# Antibody Fv design against ribonuclease VapC

The binder covered a mostly helical surface of VapC, a ribonuclease from Hyphomicrobiales, along with neighbouring loops. Exposed aromatic and aliphatic side chains lay there among several acidic ones.

Target sequence: MTVPRVYLDTNVFITAMEQTGARSDHAWWVLSSLEAGEFAGVTSELTLSEVLVKPLERGADAVVEAYQGMIAPSVGFDVLPVDRAVLVAAARLRAGRASLKLPDAIHVATAQLGGCGFFVSADERIAVPTGMARLPLSPFTVDDIVNPK

Starting Fv: VH: DVQLQESGPSLVKPSQTLSLTCSVTGDSDTDSIRSWIRKFPGNRLEYMGYVGPKGYTYYNPSLKSRISITRDTSKNQYYLDLNSVTTEDTATYYCANFSLSYWGQGTLVTVSA VL: DIVLTQSPATLSVTPGNSVSLSCRASQSIRVRLHWYQQKSHESPRLLIKFGLVLESGIPSRFSGSGSGTDFTLSINSVETEDFGMYFCQQPINLPHTFGGGTKLEIK

Predicted complex (target, then binder):
């Protein structure tokens, strides 16, 4: 059975973990659909580094531990390394888009090399390559992944 | 402030349909997924299901085809219908957000002849 | 379905003392467990997310620990307002499931 491969940007996890209200519910719905096997999830080891900065600054050891458990490889969820191929691809993306910051380029490059058809992020400004669809955190995101008409 | 309030009959006879409304006040309803949960007299909690913003649903397999959850976005209301009830459906019924971080006050529904 | 087993069913404590409540999952849920408090005639109140993270507005005397299958809610120096029911809940796998609860009562 082939399911869509979907890249999850850092802010998906932060929104689920640290925010409340409708936006947090949308992030939770994405994560619940991943756990149910509705799509195959992909993120980067960079994601772990990004989610940990604020909890570490605050000494919030419980949040640090929770993120490490949340961003760990499992069936249907890949956490891909930031290797040379990713870094070269990120540089190519930045050469073509002067406004693209390095962390975003690494995420997009990881998604591209990871074979992702979708890129889910709360940041609507992120440009993705042709053939990839960027999706926001919204009430329609899961539906757009599983029923892409 | 988002507030959730359940309403409906407090007494339903066996074999009838239990119908409840969740009314939402405060922020816009269009971005939210709404859940129904019930608590039985022995303090056992059961997640019943949810309805999403486009109207698609998840139902706990334990309730199978007896349950229907719907919404009316124009009224900021969500509805629970539970068919063919028995005394075992006596419970306090709650609506909540998807992450279950905030809940309505709950409404007790007793099923008896 | 993931079964959550809470123990003890009832815990009697004198205010000022500390307690720990247990929740065990039938399979690993890593850190994906929430804790709720429910007092008489009130709705459940989220205390702790992801087994560990204290919800905003919850007193610091509450803390969570554990991962995998074994989780603990601790209350340091119980206050009279803390008496009531405590439930654990796994929020990711559908259907969401709850533990049977622990009643915290005055000794």

All structures and changes in binding described here were computed, and none was measured. Binder residues carry H: (heavy chain) or L: (light chain), target residues have no prefix, and numbering is sequential along each chain. Each step was built on the working design, the best one up to that point.

## 1. H:Lys54Asp

H:Lys54 in CDR-H2 lay against Phe140 and formed salt bridges with Asp143 and Asp144. With aspartate there, the binder was predicted to be about as tight as the working design, which was retained. Only the Phe140 contact survived the charge reversal, suggesting that the salt bridges contributed little.

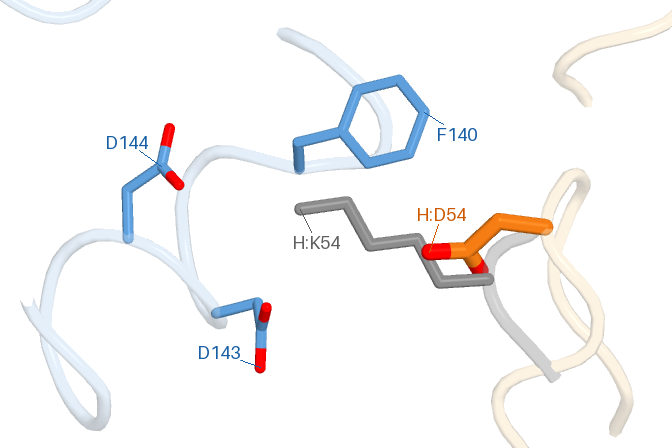
H:Lys54Asp beside Phe140, Asp143 and Asp144, with the old side chain gray, the new one orange and target residues blue. In every panel, a dashed line is a polar contact in that particular model; a bond that most other predictions lack is treated as absent in the text.

## 2. H:Tyr50Arg and L:Ile92Ala

H:Tyr50 in CDR-H2 packed against and hydrogen-bonded to Trp29. L:Ile92 in CDR-L3 touched Trp28 and Glu35, and its backbone bonded to Ser32. The variant's predicted binding was inferior, and it was dropped. The arginine found no stable partner, the alanine only grazed Glu35 and Ala36, and the pose shifted. Lost packing on either tryptophan could have been responsible.

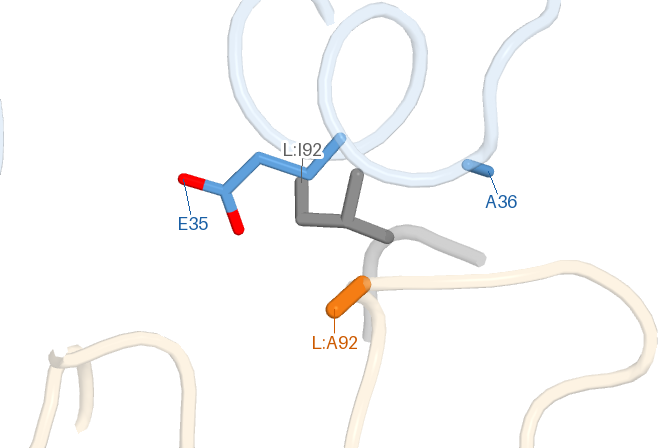
L:Ile92Ala near Glu35 and Ala36, with the old binder overlaid on the new pose.

## 3. H:Phe98His and L:Phe50Ile

H:Phe98 in CDR-H3 sat among Asp25, Trp28, Trp29 and Ser32, while L:Phe50 in CDR-L2 contacted Met17, Trp28 and Met70. The mutations greatly weakened predicted binding and were discarded. No reliable pose emerged. Both phenyl rings had rested on largely nonpolar surface, which a polar histidine and a smaller isoleucine probably matched less well.

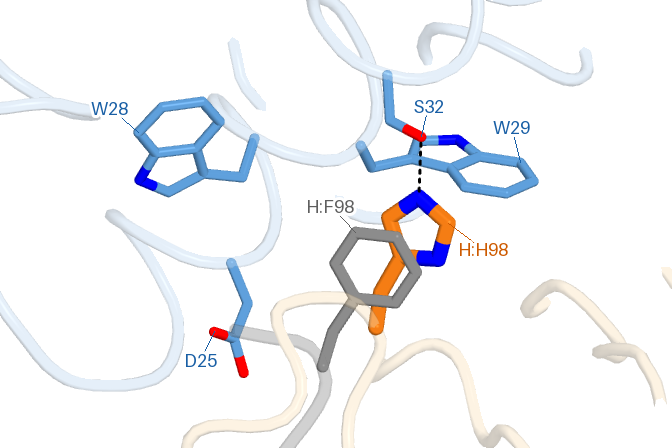
H:Phe98His with Asp25, Trp28, Trp29 and Ser32.

## 4. L:Arg30Tyr and L:Leu52Tyr

L:Arg30 in CDR-L1 bonded to the Ala72 backbone, and L:Leu52 in CDR-L2 rested on Ala62, Glu65 and Ala66. The resulting binder was predicted to be looser and was not kept. L:Tyr30 touched Gly69 without making the hydrogen bond, and L:Tyr52 moved to Ala62 and Val63. The missing backbone bond may have mattered, although neither tyrosine was tested alone.

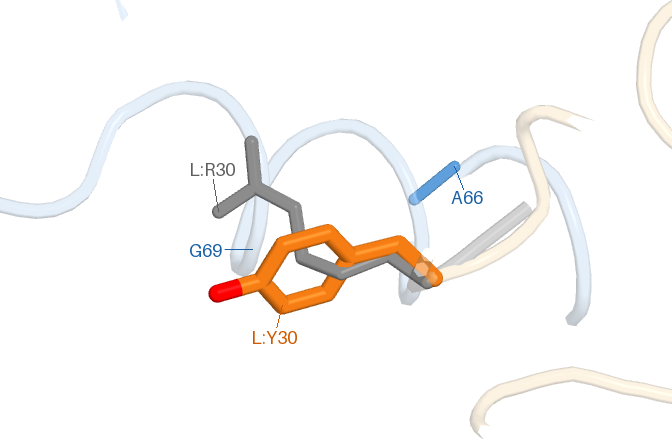
L:Arg30Tyr near Ala66 and Gly69, with the old binder overlaid on the new pose.

## 5. H:Asp31Leu and H:Phe98Lys

H:Asp31 in CDR-H1 touched His26 and bonded to it through the backbone, while H:Phe98 contacted Asp25, Ser32 and both tryptophans. Computed binding was far inferior, so the working design stood. The variant could not be placed with confidence. Burying a charge between the tryptophans was plausibly costly, though the leucine may also have contributed.

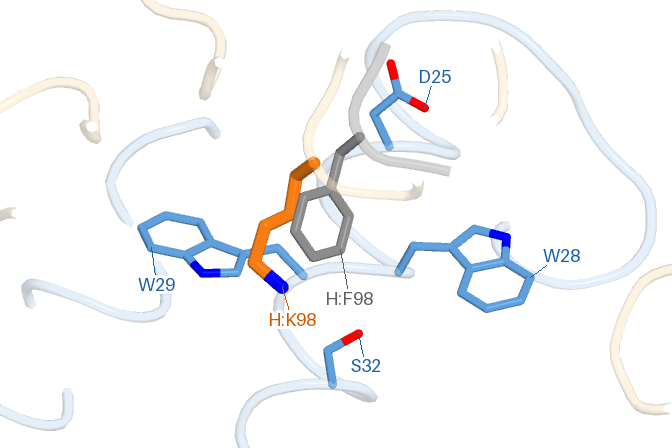
H:Phe98Lys with Asp25, Trp28, Trp29 and Ser32.

## 6. H:Lys54Ile and H:Phe98Gly

H:Lys54 paired with Asp143 and Asp144, and H:Phe98 lay against Trp28 and Trp29. These mutations sharply weakened modelled binding and were set aside. Again there was no dependable pose. Since step 1 had tolerated losing the lysine, removal of the phenyl ring was the likelier cause.

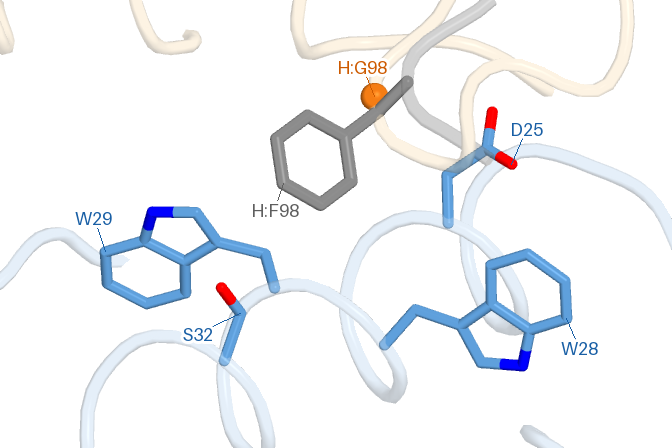
H:Phe98Gly with Asp25, Trp28, Trp29 and Ser32.

## 7. H:Gly52Leu and L:Pro91Gly

H:Gly52 in CDR-H2 hardly reached Trp29, and L:Pro91 in CDR-L3 packed against Trp28. The binder was predicted to be much tighter and became the working design. The leucine covered Trp29, while the glycine only brushed Ser32. Elsewhere, H:Ile33 reached His26 and new hydrogen bonds formed to Asp25 and the Met70 backbone. Filling the space beside Trp29 may have helped, as may a more flexible CDR-L3.

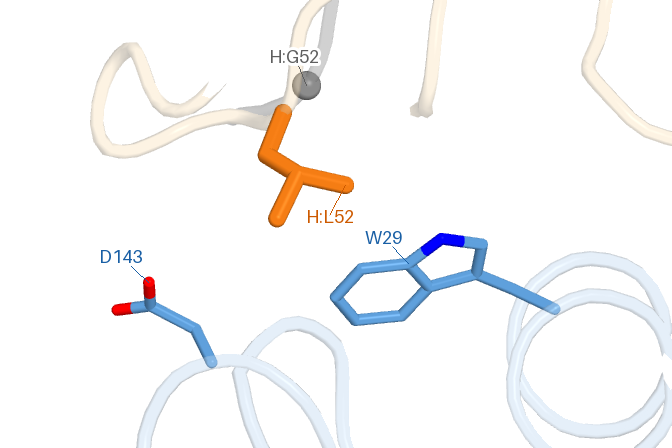
H:Gly52Leu with Trp29 and Asp143.

## 8. H:Leu52Tyr and L:Phe50Tyr

H:Leu52 lay on Trp29, and L:Phe50 on Met17, Trp28 and Met70. The variant's predicted binding was far inferior, and it was rejected. Both tyrosines kept those neighbours, and H:Tyr52 hydrogen-bonded to Trp29 as H:Tyr50 ceased to. The contacts did not readily explain so large a drop. Crowding at Trp29 or a buried hydroxyl near the methionines were possibilities.

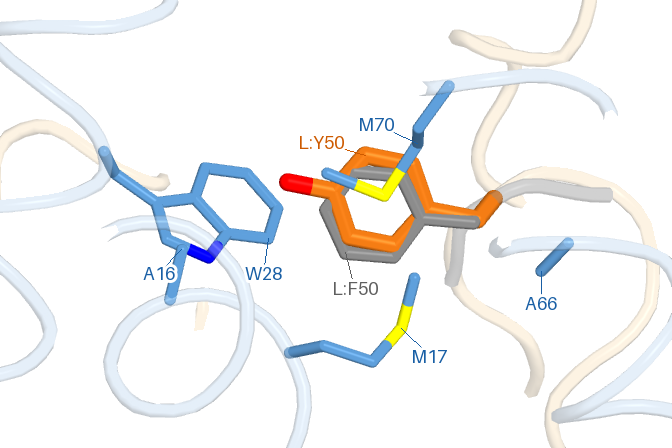
L:Phe50Tyr with Ala16, Met17, Trp28, Ala66 and Met70.

## 9. L:Ile92Leu and L:Asn93Gln

In CDR-L3, L:Ile92 now packed only against Glu35, which L:Asn93 just skimmed. The pair strengthened predicted binding and was carried forward. The leucine stayed on Glu35 and the glutamine had no lasting contact, so local changes explained little. H:Asp31 and H:Ile33 gained contacts with Phe140, hinting at a small reseating of the Fv.

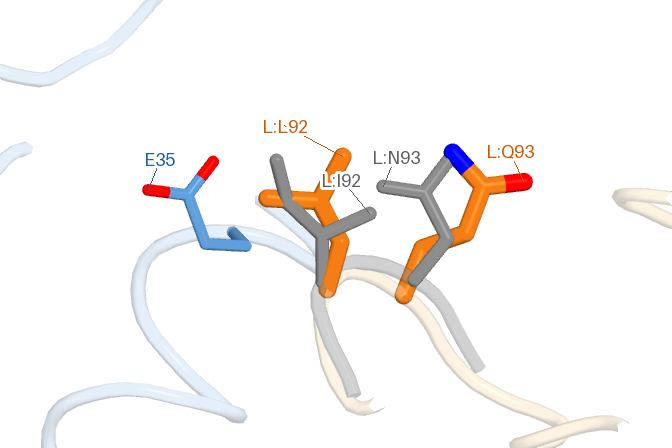
L:Ile92Leu and L:Asn93Gln with Glu35.

## 10. H:Ser99Val and L:Phe50Ile

H:Ser99 in CDR-H3 touched Trp28 and bonded to Asp25 through both backbone and side chain. L:Phe50 contacted Met17, Trp28 and Met70. The resulting binder was expected to be much looser and was abandoned. Valine kept only the backbone bond to Asp25, and isoleucine traded Met70 for Ala66. A nonpolar group beside the carboxylate, the loss of the ring, or both could have accounted for this.

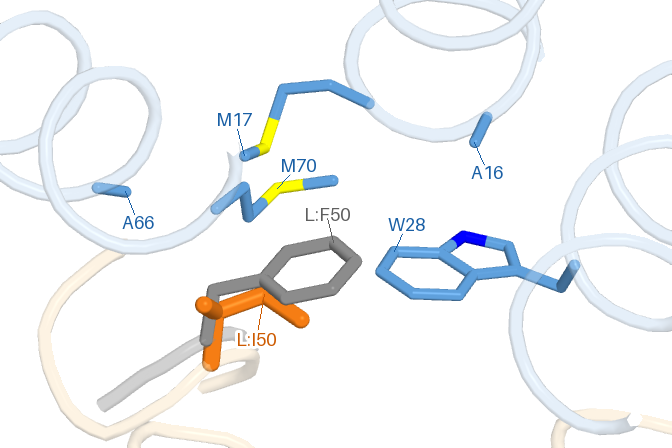
L:Phe50Ile with Ala16, Met17, Trp28, Ala66 and Met70.

## 11. H:Tyr50Ser and L:Leu92Asn

H:Tyr50 packed against and bonded to Trp29, and L:Leu92 rested on Glu35. Modelled binding was inferior to that of the working design, which stayed. The asparagine still touched Glu35, but the serine had no consistent contact, and the Phe140 contacts gained in step 9 disappeared. As in step 2, uncovering Trp29 was a plausible cause, though positions H:50 and L:92 again changed together.

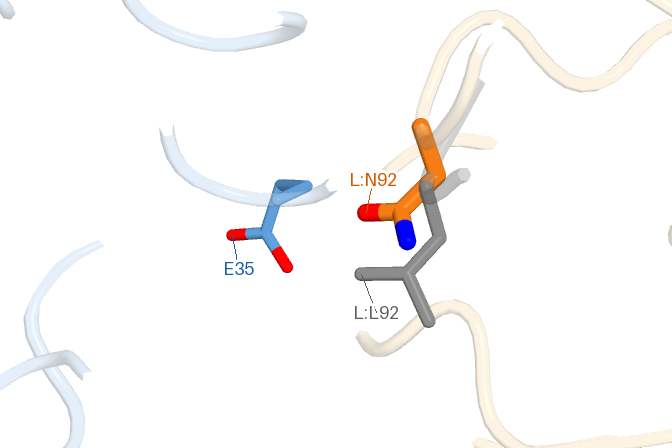
L:Leu92Asn with Glu35.

## 12. H:Ile33Lys

H:Ile33 in CDR-H1 contacted His26, Trp29 and Phe140. Lysine there greatly weakened predicted binding and was not adopted. It kept only Trp29, H:Asp31 lost His26, and H:Lys54 came close to the like-charged Lys149. This lone mutation suggested that the niche among three rings needed a compact hydrophobic side chain.

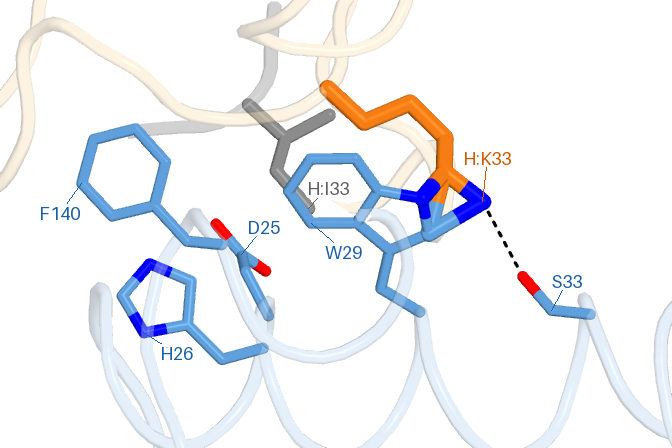
H:Ile33Lys with Asp25, His26, Trp29, Ser33 and Phe140.

## 13. L:Arg32Phe

L:Arg32 in CDR-L1 formed a salt bridge with Glu35. With phenylalanine, the binder was predicted to be tighter and became the working design. The ring packed against Leu31, L:Val31 reached Met70, and L:Arg30 bonded to the Ala72 backbone, although H:Asp31 lost Phe140. Covering nonpolar surface apparently outweighed an ion pair that had to compete with water.

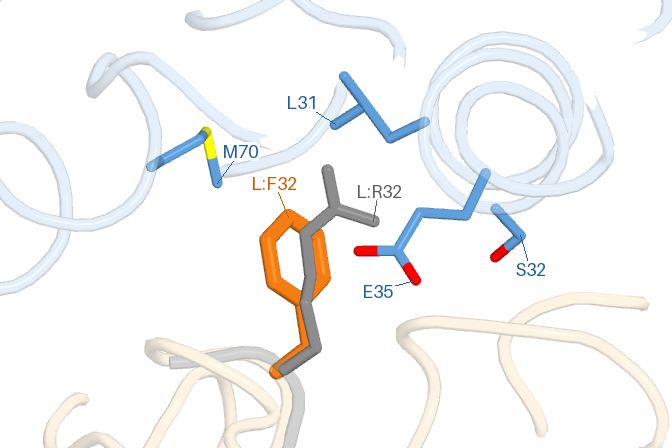
L:Arg32Phe with Leu31, Ser32, Glu35 and Met70.

## 14. H:Ser99Thr and L:Arg30Lys

H:Ser99 bonded twice to Asp25 and touched Trp28. L:Arg30 bonded to Ser74 and the backbones of Gly69, Met70 and Ala72. Predicted binding was indistinguishable from that of the working design, which was kept. Threonine lost the side-chain bond to Asp25 but packed against it, and lysine kept every bond except that to Gly69. Both probably preserved enough of the original polar character.

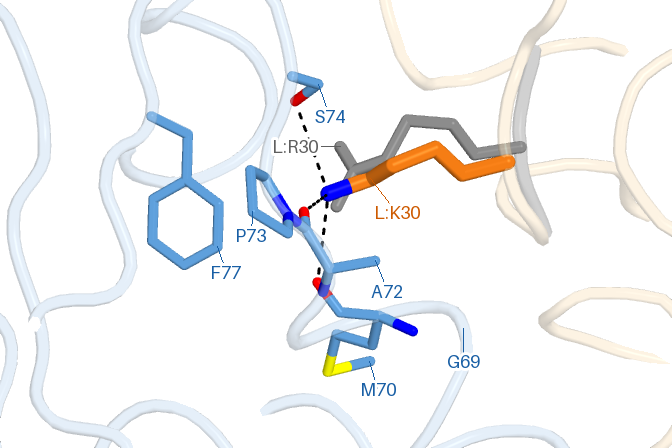
L:Arg30Lys with Gly69, Met70, Ala72, Pro73, Ser74 and Phe77.

## 15. H:Tyr50Phe and L:Gly91Ser

H:Tyr50 packed against and bonded to Trp29, and the L:Gly91 backbone bonded to Ser32. The mutations left computed binding essentially unchanged and were not carried forward. Phenylalanine kept the packing without the hydrogen bond, while serine kept the Ser32 bond and added Trp28. The ring at H:50 therefore seemed more important than its hydroxyl.

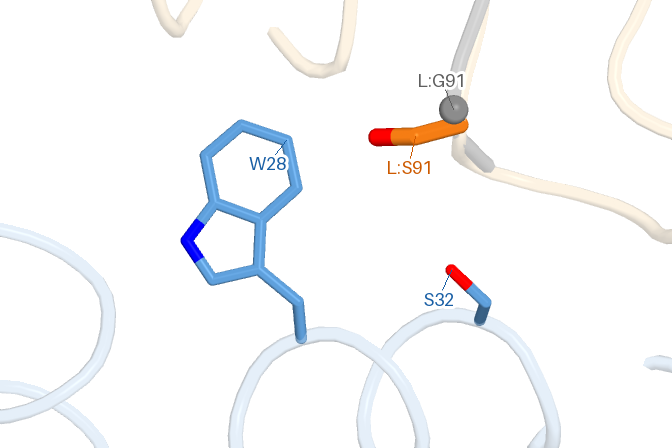
L:Gly91Ser with Trp28 and Ser32.

## 16. L:Leu52Phe

L:Leu52 rested on Ala62, Glu65 and Ala66. The phenylalanine binder was predicted to be about equally tight, and leucine was retained. The ring touched the same residues, so this shallow helix face probably had little more to offer a larger side chain.

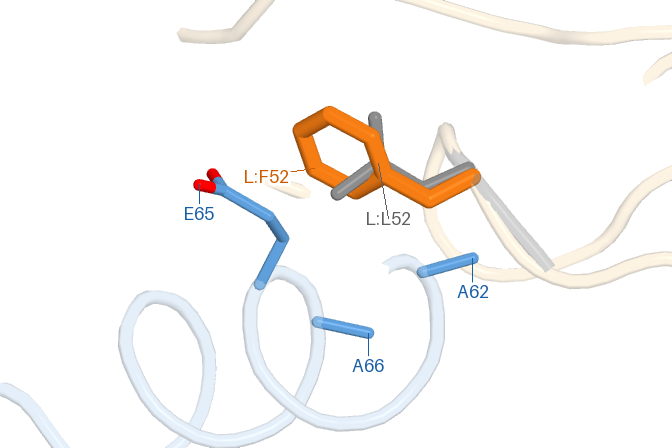
L:Leu52Phe with Ala62, Glu65 and Ala66.

## Final design

The best design came from step 13 and carried H:Gly52Leu, L:Arg32Phe, L:Pro91Gly, L:Ile92Leu and L:Asn93Gln. It was predicted to bind far better than the starting Fv, with a confidently modelled interface.

Final Fv: VH: DVQLQESGPSLVKPSQTLSLTCSVTGDSDTDSIRSWIRKFPGNRLEYMGYVLPKGYTYYNPSLKSRISITRDTSKNQYYLDLNSVTTEDTATYYCANFSLSYWGQGTLVTVSA VL: DIVLTQSPATLSVTPGNSVSLSCRASQSIRVFLHWYQQKSHESPRLLIKFGLVLESGIPSRFSGSGSGTDFTLSINSVETEDFGMYFCQQGLQLPHTFGGGTKLEIK

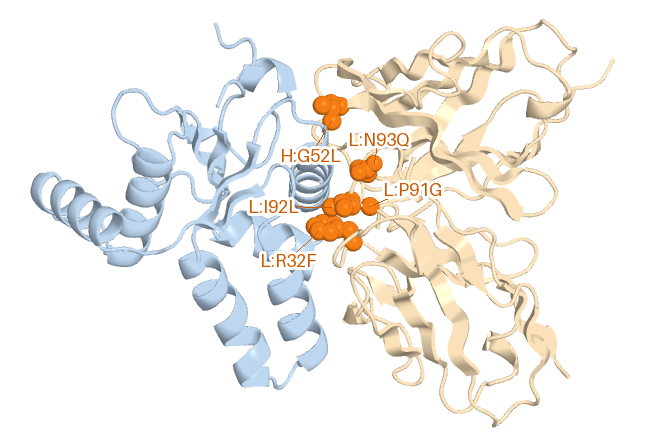
The final complex, with the target pale blue, the binder pale orange and side chains differing from the start as orange spheres.

## What the predictions favored

The predictions favored hydrophobic cover for Trp28 and Trp29. That meant phenylalanine at H:98 against both, with isoleucine at H:33, an aromatic ring at H:50 and leucine at H:52 around Trp29. Phenylalanine was also favored at L:50, against Met17, Trp28 and Met70, and at L:32, against Leu31. Of these positions, only H:33 and L:32 were tested alone.

Among polar contacts, the better designs kept H:Asn97 and a small hydroxyl residue at H:99 beside Asp25, and arginine or lysine at L:30 facing the Met70 and Ala72 backbone. The best CDR-L3 had glycine at L:91 bonding to Ser32, with L:Leu92 and L:Gln93 on Glu35. Serine at L:91 and phenylalanine at L:52 were tolerated, and the salt bridges from H:54 and L:32 appeared dispensable.

The predictions argued against putting charge into the aromatic patch, removing the rings at H:50, H:98 or L:50, and introducing tyrosines together at H:52 and L:50 or at L:30 and L:52.